# Shaping a minibinder against human D-dopachrome decarboxylase

The target, human D-dopachrome decarboxylase: PFLELDTNLPANRVPAGLEKRLCAAAASILGKPADRVNVTVRPGLAMALSGSTEPCAQLSISSIGVVGTAEDNRSHSAHFFEFLTKELALGQDRILIRFFPLESWQIGKIGTVMTFL

The starting design, a 77-residue minibinder: GEPLERVRLRARGYDVEVEFLSEERDRRGNRILRVRLRLRRGDRVREARAEAFVPRDEEIDYAALAERVAEIVFYGN

Here is the predicted structure of the unmutated complex.
Amino acid sequence: PFLELDTNLPANRVPAGLEKRLCAAAASILGKPADRVNVTVRPGLAMALSGSTEPCAQLSISSIGVVGTAEDNRSHSAHFFEFLTKELALGQDRILIRFFPLESWQIGKIGTVMTFL
Amino acid sequence: GEPLERVRLRARGYDVEVEFLSEERDRRGNRILRVRLRLRRGDRVREARAEAFVPRDEEIDYAALAERVAEIVFYGN
């Protein structure tokens, strides 16, 4: 899985080690090996969410085979919201999550795509 | 439509149904197979899409391909 967390919180308001804890949380929530989870945290961004520039975050999740149905994504959303509200001290109305199902040909690795690995 | 082939296997505690939906050939004659997986554990069913690649000089081994695409779905990104 690929997780990108964008926030307008300044870097000093993002807990240290969040990228590693999000890797572990995502592995558990999505049912994927932890060493296949890739996390990027981008703080200090200029953002508007739902028309407001108050503190907020957006999480984008891309993966093969685990984000392809509404039922699965509803469950994922509940667990990621619990994680993010606690870690970032944000209200639920200040977080949005996007899910992007991937196929193997959409991931480049070792100069090829995963279809051929 | 009906799949080209269907393979059932067990992996990681799931009952996995792999359906080979269609075949295309690239310019070099290699075969690209579009695949749908249904993964069942208890009352939950997940679905995934994948591709399988077969070089032009090889016969299609659906059982081997099904195991490969299931591994990508379980252990890929």

The site draws on several parts of the target: the N-terminal Pro1 and Phe2, a stretch from Ser28 to Asn38, a strand and loop from Ser62 to Val66, the helical Asp72, and a C-terminal region from Glu103 to Leu117. It mixes hydrophobic side chains, charges of both signs and accessible backbone.

All structures and binding effects here are model predictions, not experimental findings. Each round mutates the template, meaning the best design so far. Residues belong to the binder unless identified as the target's.

## 1. Val73→Thr

Could Val73→Thr boost the binder's predicted affinity for the target?

Result: No, binding is expected to stay level.

Threonine keeps valine's branched shape at this helix position but trades a methyl for a hydroxyl. Neither version can be placed reliably on the target, so there are no contacts to interpret. The starting design remains the template.

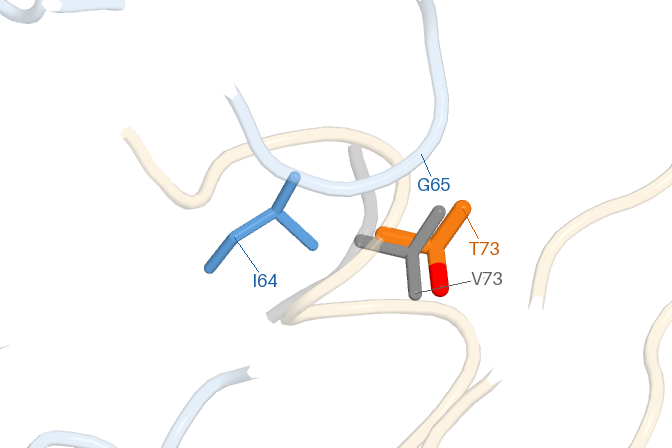
Val73→Thr, with the old side chain in gray, the new one in orange, and target Ile64 and Gly65 in blue. Throughout, dashed lines are the polar contacts of just the one model drawn; the discussion ignores those that don't recur across predictions.

## 2. Arg46→Leu

Is the Arg46→Leu variant predicted to strengthen or weaken binding?

Result: It is predicted to weaken it.

A long, positive side chain on the binder's fourth strand becomes hydrophobic. The binder's placement is uncertain both before and after, so contacts cannot explain the decline. The template keeps Arg46.

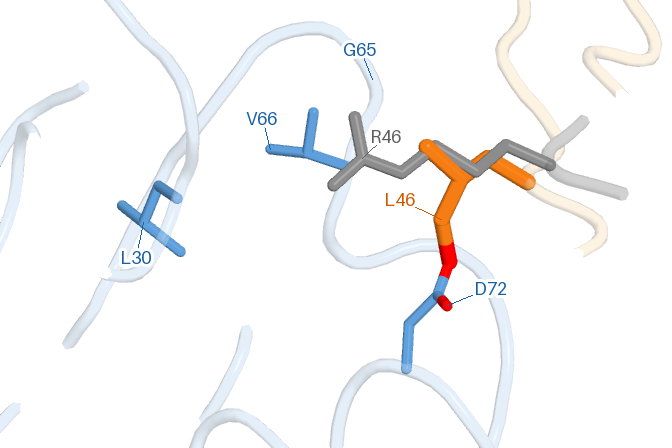
Arg46→Leu, shown with target Leu30, Gly65, Val66 and Asp72.

## 3. Leu39→Arg

What's Leu39→Arg likely to do to binding?

Result: It is expected to enhance it slightly.

The binder now takes up a defined position, in which Arg39, on the third strand, just grazes target Gly31. A long polar side chain may suit this target loop better than leucine, though so light a contact is thin evidence. This variant becomes the template.

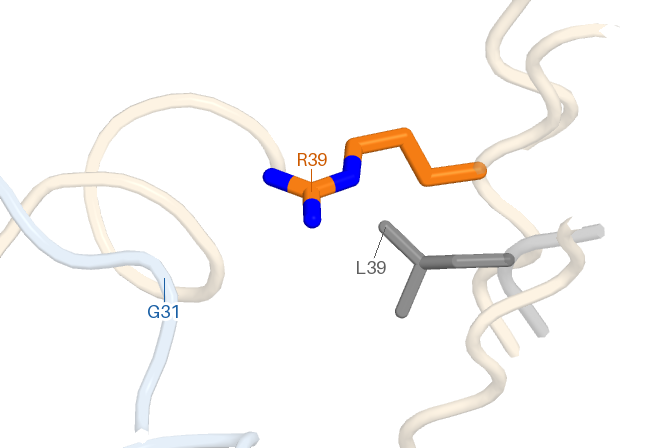
Leu39→Arg, shown with target Gly31.

## 4. Phe53→Ala

Could Phe53→Ala cost the binder some of its grip?

Result: No, the predicted grip stays about as before.

Phe53, on the fourth strand, rests against target Thr115 and Phe116, whereas alanine finds no lasting partner. Arg46 also loses a hydrogen bond to the backbone of target Leu30, and Ile72 leaves target Met114. The contacts do not explain why these losses are tolerated. The template keeps Phe53.

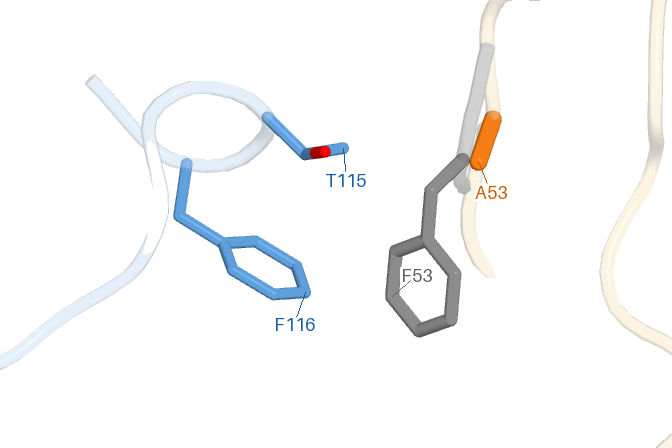
Phe53→Ala, shown with target Thr115 and Phe116.

## 5. Gly76→Asp

What happens to binding when the binder carries Gly76→Asp?

Result: Predicted binding stays about level.

In the binder's C-terminal loop, aspartate preserves glycine's backbone hydrogen bond to target Lys32. It adds salt bridges to target Arg36 and Lys109 and lies against target Met114. Elsewhere, some polar contacts form, but Ala48 leaves target Gly65 and Phe53 leaves target Thr115. The gains and losses may cancel, and exposed salt bridges often earn little because water competes for the charges. The template is unchanged.

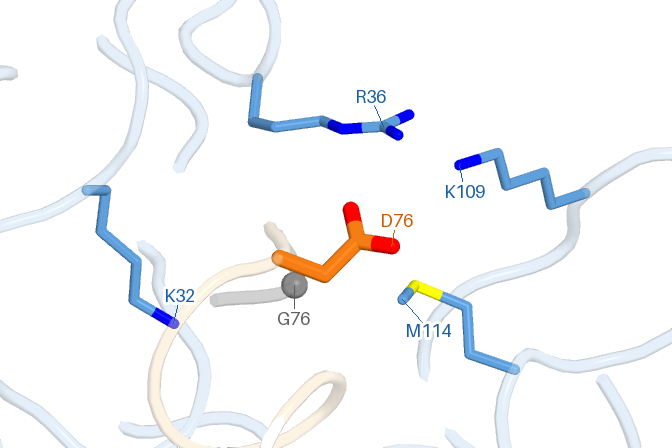
Gly76→Asp, shown with target Lys32, Arg36, Lys109 and Met114.

## 6. Leu33→Phe + Asn77→Tyr

Does Leu33→Phe + Asn77→Tyr disrupt association with the target?

Result: No, association is predicted to improve.

Position 33, on the third strand, has no persistent target contact in either form. At the C-terminus, Asn77 meets target Phe2 and Met114 and forms hydrogen bonds with target Arg36, Ser63 and Ile64. Of those bonds, tyrosine keeps only the one to target Ser63, but it extends the packing to target Arg36, Ile107 and Lys109 and hydrogen-bonds to that lysine.

An aromatic ring with a polar tip plausibly suits this mixed surface. However, Glu51 also gains contacts with target Glu103 and Trp105, and this round cannot separate the two mutations. Both enter the template.

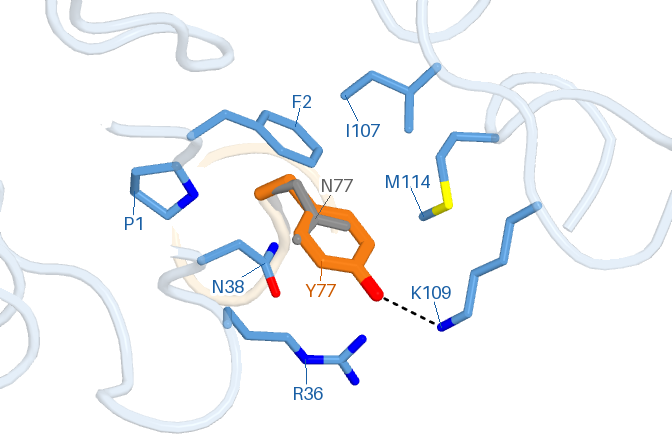
Asn77→Tyr, shown with target Phe2, Arg36, Ile107, Lys109 and Met114.

## 7. Phe53→Ala

Could Phe53→Ala boost predicted affinity in this updated template?

Result: No, it is predicted to reduce binding.

Alanine still reaches target Phe116 but gives up the ring's contact with target Thr115. Asn30 and Ile32 come up against target Phe116, while Ala48 loses target Gly65 and Glu51 loses its backbone hydrogen bond to target Glu103. The same mutation is neutral in round 4, suggesting that the ring's value depends on how the rest of the binder sits. Phe53 stays.

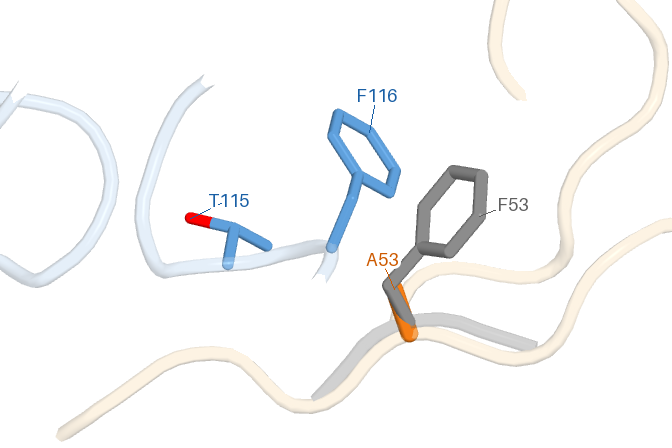
Phe53→Ala, with the old binder overlaid on the new pose, shown with target Thr115 and Phe116.

## 8. Phe53→Arg + Gly76→Asn

Is the Phe53→Arg + Gly76→Asn variant predicted to strengthen or weaken binding?

Result: It is predicted to weaken it slightly.

Arg53 gives up the ring's packing against target Thr115 and Phe116 and only skims target Trp105. Asn76 replaces glycine's glancing contacts with hydrogen bonds to target Lys32 and Arg36. These bonds may partly offset the lost packing, but neither mutation is tested alone. Neither is kept.

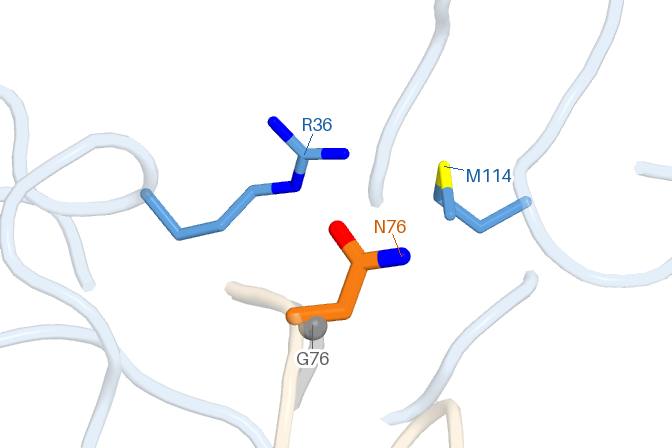
Gly76→Asn, shown with target Arg36 and Met114.

## 9. Gly76→Ala

What's Gly76→Ala likely to do to binding?

Result: It is expected to diminish it.

Like glycine, alanine only brushes the target around Pro1, Lys32 and Arg36. Meanwhile, Glu51 loses its hydrogen bonds to target Glu103 and Trp105. Perhaps a side chain here restricts the loop, a cost that aspartate can repay with polar contacts and a methyl group cannot. The template keeps Gly76.

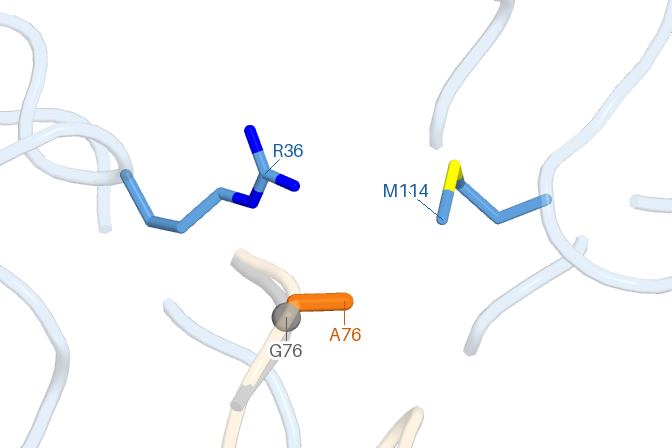
Gly76→Ala, shown with target Arg36 and Met114.

## 10. Phe53→Met

Could Phe53→Met loosen the binder's grip on the target?

Result: No, the modelled grip is much the same.

Methionine maintains the contact with target Phe116, though not with target Thr115. Elsewhere, Arg46 settles against target Leu30 and Arg49 against target Thr69. A large, flexible hydrophobic side chain seems an adequate substitute for the ring. With no clear gain, the template stands.

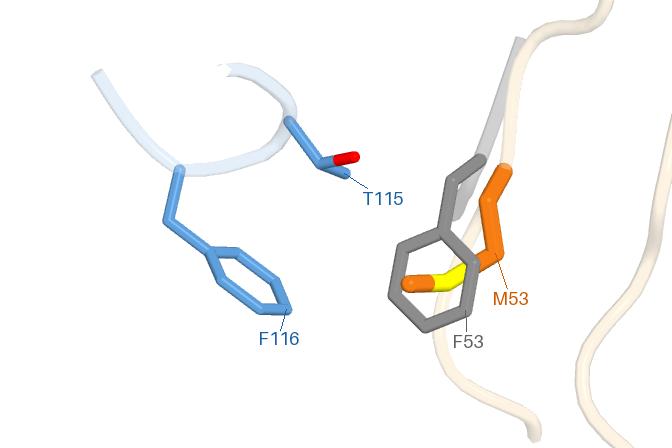
Phe53→Met, shown with target Thr115 and Phe116.

## 11. Ala50→Ser

What happens to binding when the binder carries Ala50→Ser?

Result: Computed binding stays roughly level.

On the fourth strand, serine's hydroxyl turns a faint contact with target Glu103 into a hydrogen bond. Packing also shifts, with Glu51 moving from target Glu103 to target Trp105. The new bond may do little more than replace bonds to water. The template keeps Ala50.

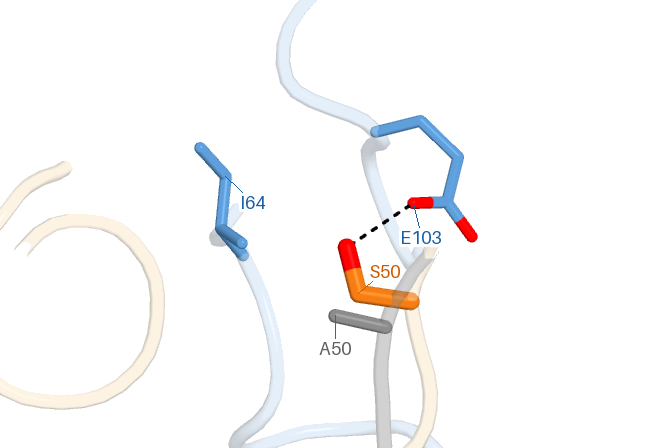
Ala50→Ser, shown with target Ile64 and Glu103.

## 12. Arg68→Met

Does Arg68→Met disrupt association with the target?

Result: No, predicted association is essentially unaffected.

Arg68, on the helix, only grazes target Leu117, and methionine makes no lasting contact. Despite some rearrangement elsewhere, this position appears too peripheral for its charge to matter much. The mutation is not carried forward.

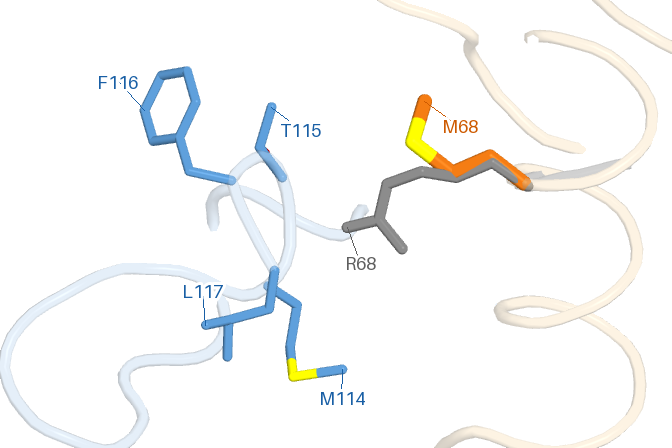
Arg68→Met, shown with target Met114, Thr115, Phe116 and Leu117.

## 13. Arg46→Asn

Could Arg46→Asn boost the binder's predicted affinity?

Result: Yes, it is predicted to boost binding by a large margin.

Arg46 lies loosely along target residues Ser28 to Gly31, whereas the shorter asparagine hydrogen-bonds to target Asp72. Other arginines now engage the vacated stretch: Arg39 bonds to the backbone of target Leu30 and Gly31, and Arg44 to that of target Ser28. Glu51 loses its contacts with target Glu103, including a close approach of two negative charges.

A compact polar residue may thus secure its own partner while leaving room for its neighbours. Leucine, tried in round 2, cannot offer that side-chain hydrogen bond. Asn46 enters the template.

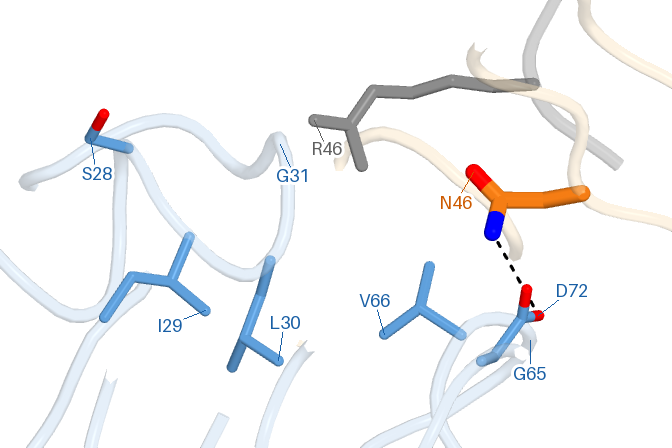
Arg46→Asn, shown with target Ser28 to Gly31, Gly65, Val66 and Asp72.

## 14. Val45→Asn + Ala48→Leu

Is the Val45→Asn + Ala48→Leu variant predicted to strengthen or weaken binding?

Result: It is predicted to weaken it greatly.

Both positions lie on the fourth strand. Asn45 loses valine's faint contact with target Asp72, while Leu48 reaches beyond target Gly65 to touch target Val66 as well. Arg39 and Arg44 lose their hydrogen bonds to the target backbone. Leucine's bulk may displace the sheet, or asparagine may support the strand less well than valine; the pair leaves the cause open. Both are dropped.

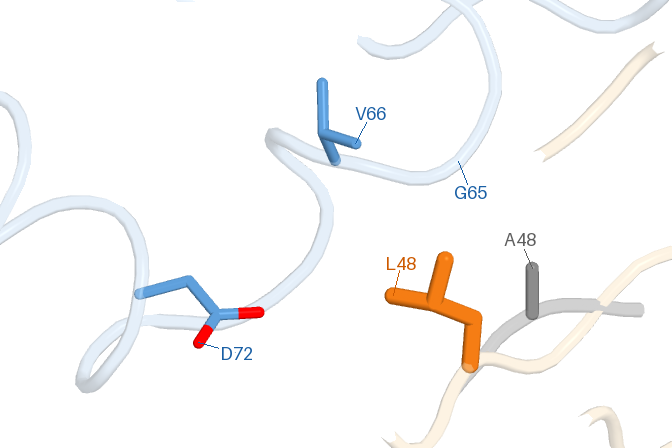
Ala48→Leu, shown with target Gly65, Val66 and Asp72.

## 15. Ala48→Thr + Tyr75→Ile

What's Ala48→Thr + Tyr75→Ile likely to do to binding?

Result: The pair is expected to diminish it.

Thr48 sits against target Gly65 as alanine does. On the helix, Tyr75 rests on target Pro33, which isoleucine only skims, and neighbouring Phe74 loses its backbone hydrogen bond to target Lys32. Aromatic rings pair well with proline, so removing this one is a plausible cause, although threonine may also contribute. The template is unchanged.

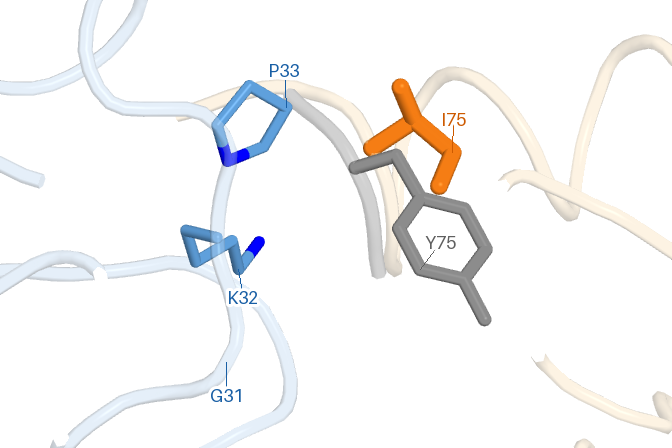
Tyr75→Ile, shown with target Gly31, Lys32 and Pro33.

## 16. Tyr77→Asn

Could Tyr77→Asn cost the binder some of its grip?

Result: Yes, the grip is expected to loosen.

Asparagine still touches target Phe2 and Met114 and bonds to target Lys109, and it adds a bond to the backbone of target Arg36. It loses the ring's packing against target Arg36 and Ile107, along with the main-chain hydrogen bonds to target Ser63 and Ile64. Because Phe33 remains, this reversal isolates position 77 and suggests that tyrosine's broad contact surface matters in itself. Tyr77 stays.

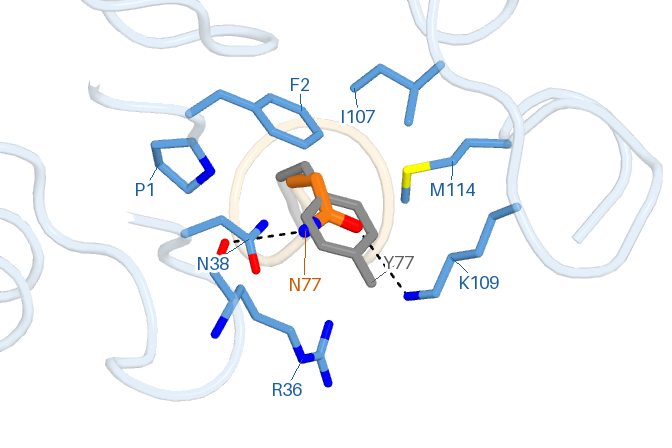
Tyr77→Asn, shown with target Phe2, Arg36, Ile107, Lys109 and Met114.

## 17. Arg44→Trp

What happens to binding when the binder carries Arg44→Trp?

Result: Binding is predicted to deteriorate.

On the fourth strand, Arg44 hydrogen-bonds to the backbone of target Ser28. Tryptophan instead lies against target Asp72 and His76 and bonds to the aspartate. Asn46 loses its own bond to that aspartate, and Phe74 loses its bond to target Lys32. The indole may be competing for a partner that is already well served. The template keeps Arg44.

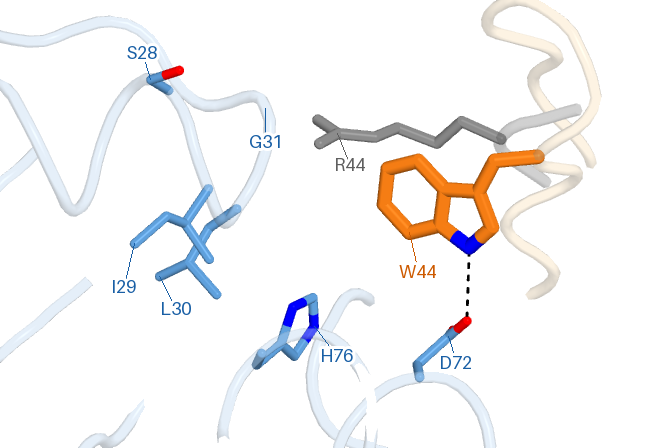
Arg44→Trp, shown with target Ser28 to Gly31, Asp72 and His76.

## The design and its interface

The best design overall comes from round 13: GEPLERVRLRARGYDVEVEFLSEERDRRGNRIFRVRLRRRRGDRVNEARAEAFVPRDEEIDYAALAERVAEIVFYGY

It carries Leu33→Phe + Leu39→Arg + Arg46→Asn + Asn77→Tyr and is predicted to bind far better than the starting design, with moderate confidence in the modelled interface.

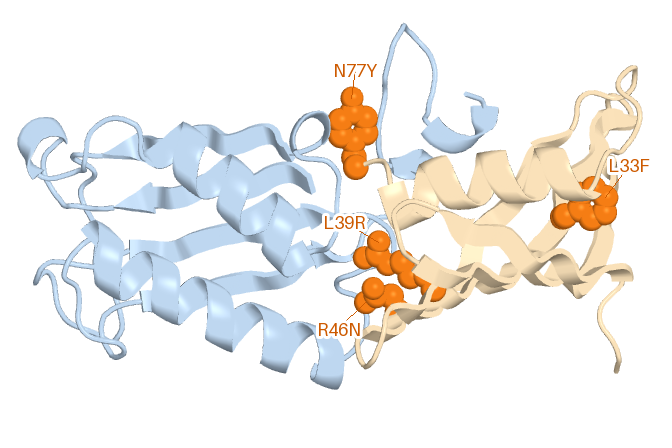
The whole final complex, with the target in pale blue, the binder in pale orange and the side chains that differ from the start as orange spheres.

What, then, does this target want from a binder? Along the sheet, the predictions favor a short polar side chain, Asn46, facing target Asp72, with the long hydrogen-bond donors Arg39 and Arg44 reaching the target backbone between Ser28 and Gly31. They also favor a sizeable hydrophobic residue at position 53 against target Phe116. A small residue at position 48 appears to suit target Gly65, though larger ones are tested only in paired mutations.

At the binder's C-terminal end, the predictions favor an aromatic ring with a polar tip, Tyr77, set among target Phe2, Arg36, Ile107 and Met114 and bonded to target Lys109. Just before it, the backbones of Val73 and Phe74 hold target Lys32, Tyr75 covers target Pro33, and nothing tried improves on Gly76.

The predictions argue against leucine or arginine at position 46, tryptophan at 44, asparagine at 77 and, with Phe33 and Tyr77 in place, alanine at 53 or 76. Extra salt bridges at 76 or a hydrogen bond at 50 bring no clear predicted gain, so each new contact should be weighed against those it displaces.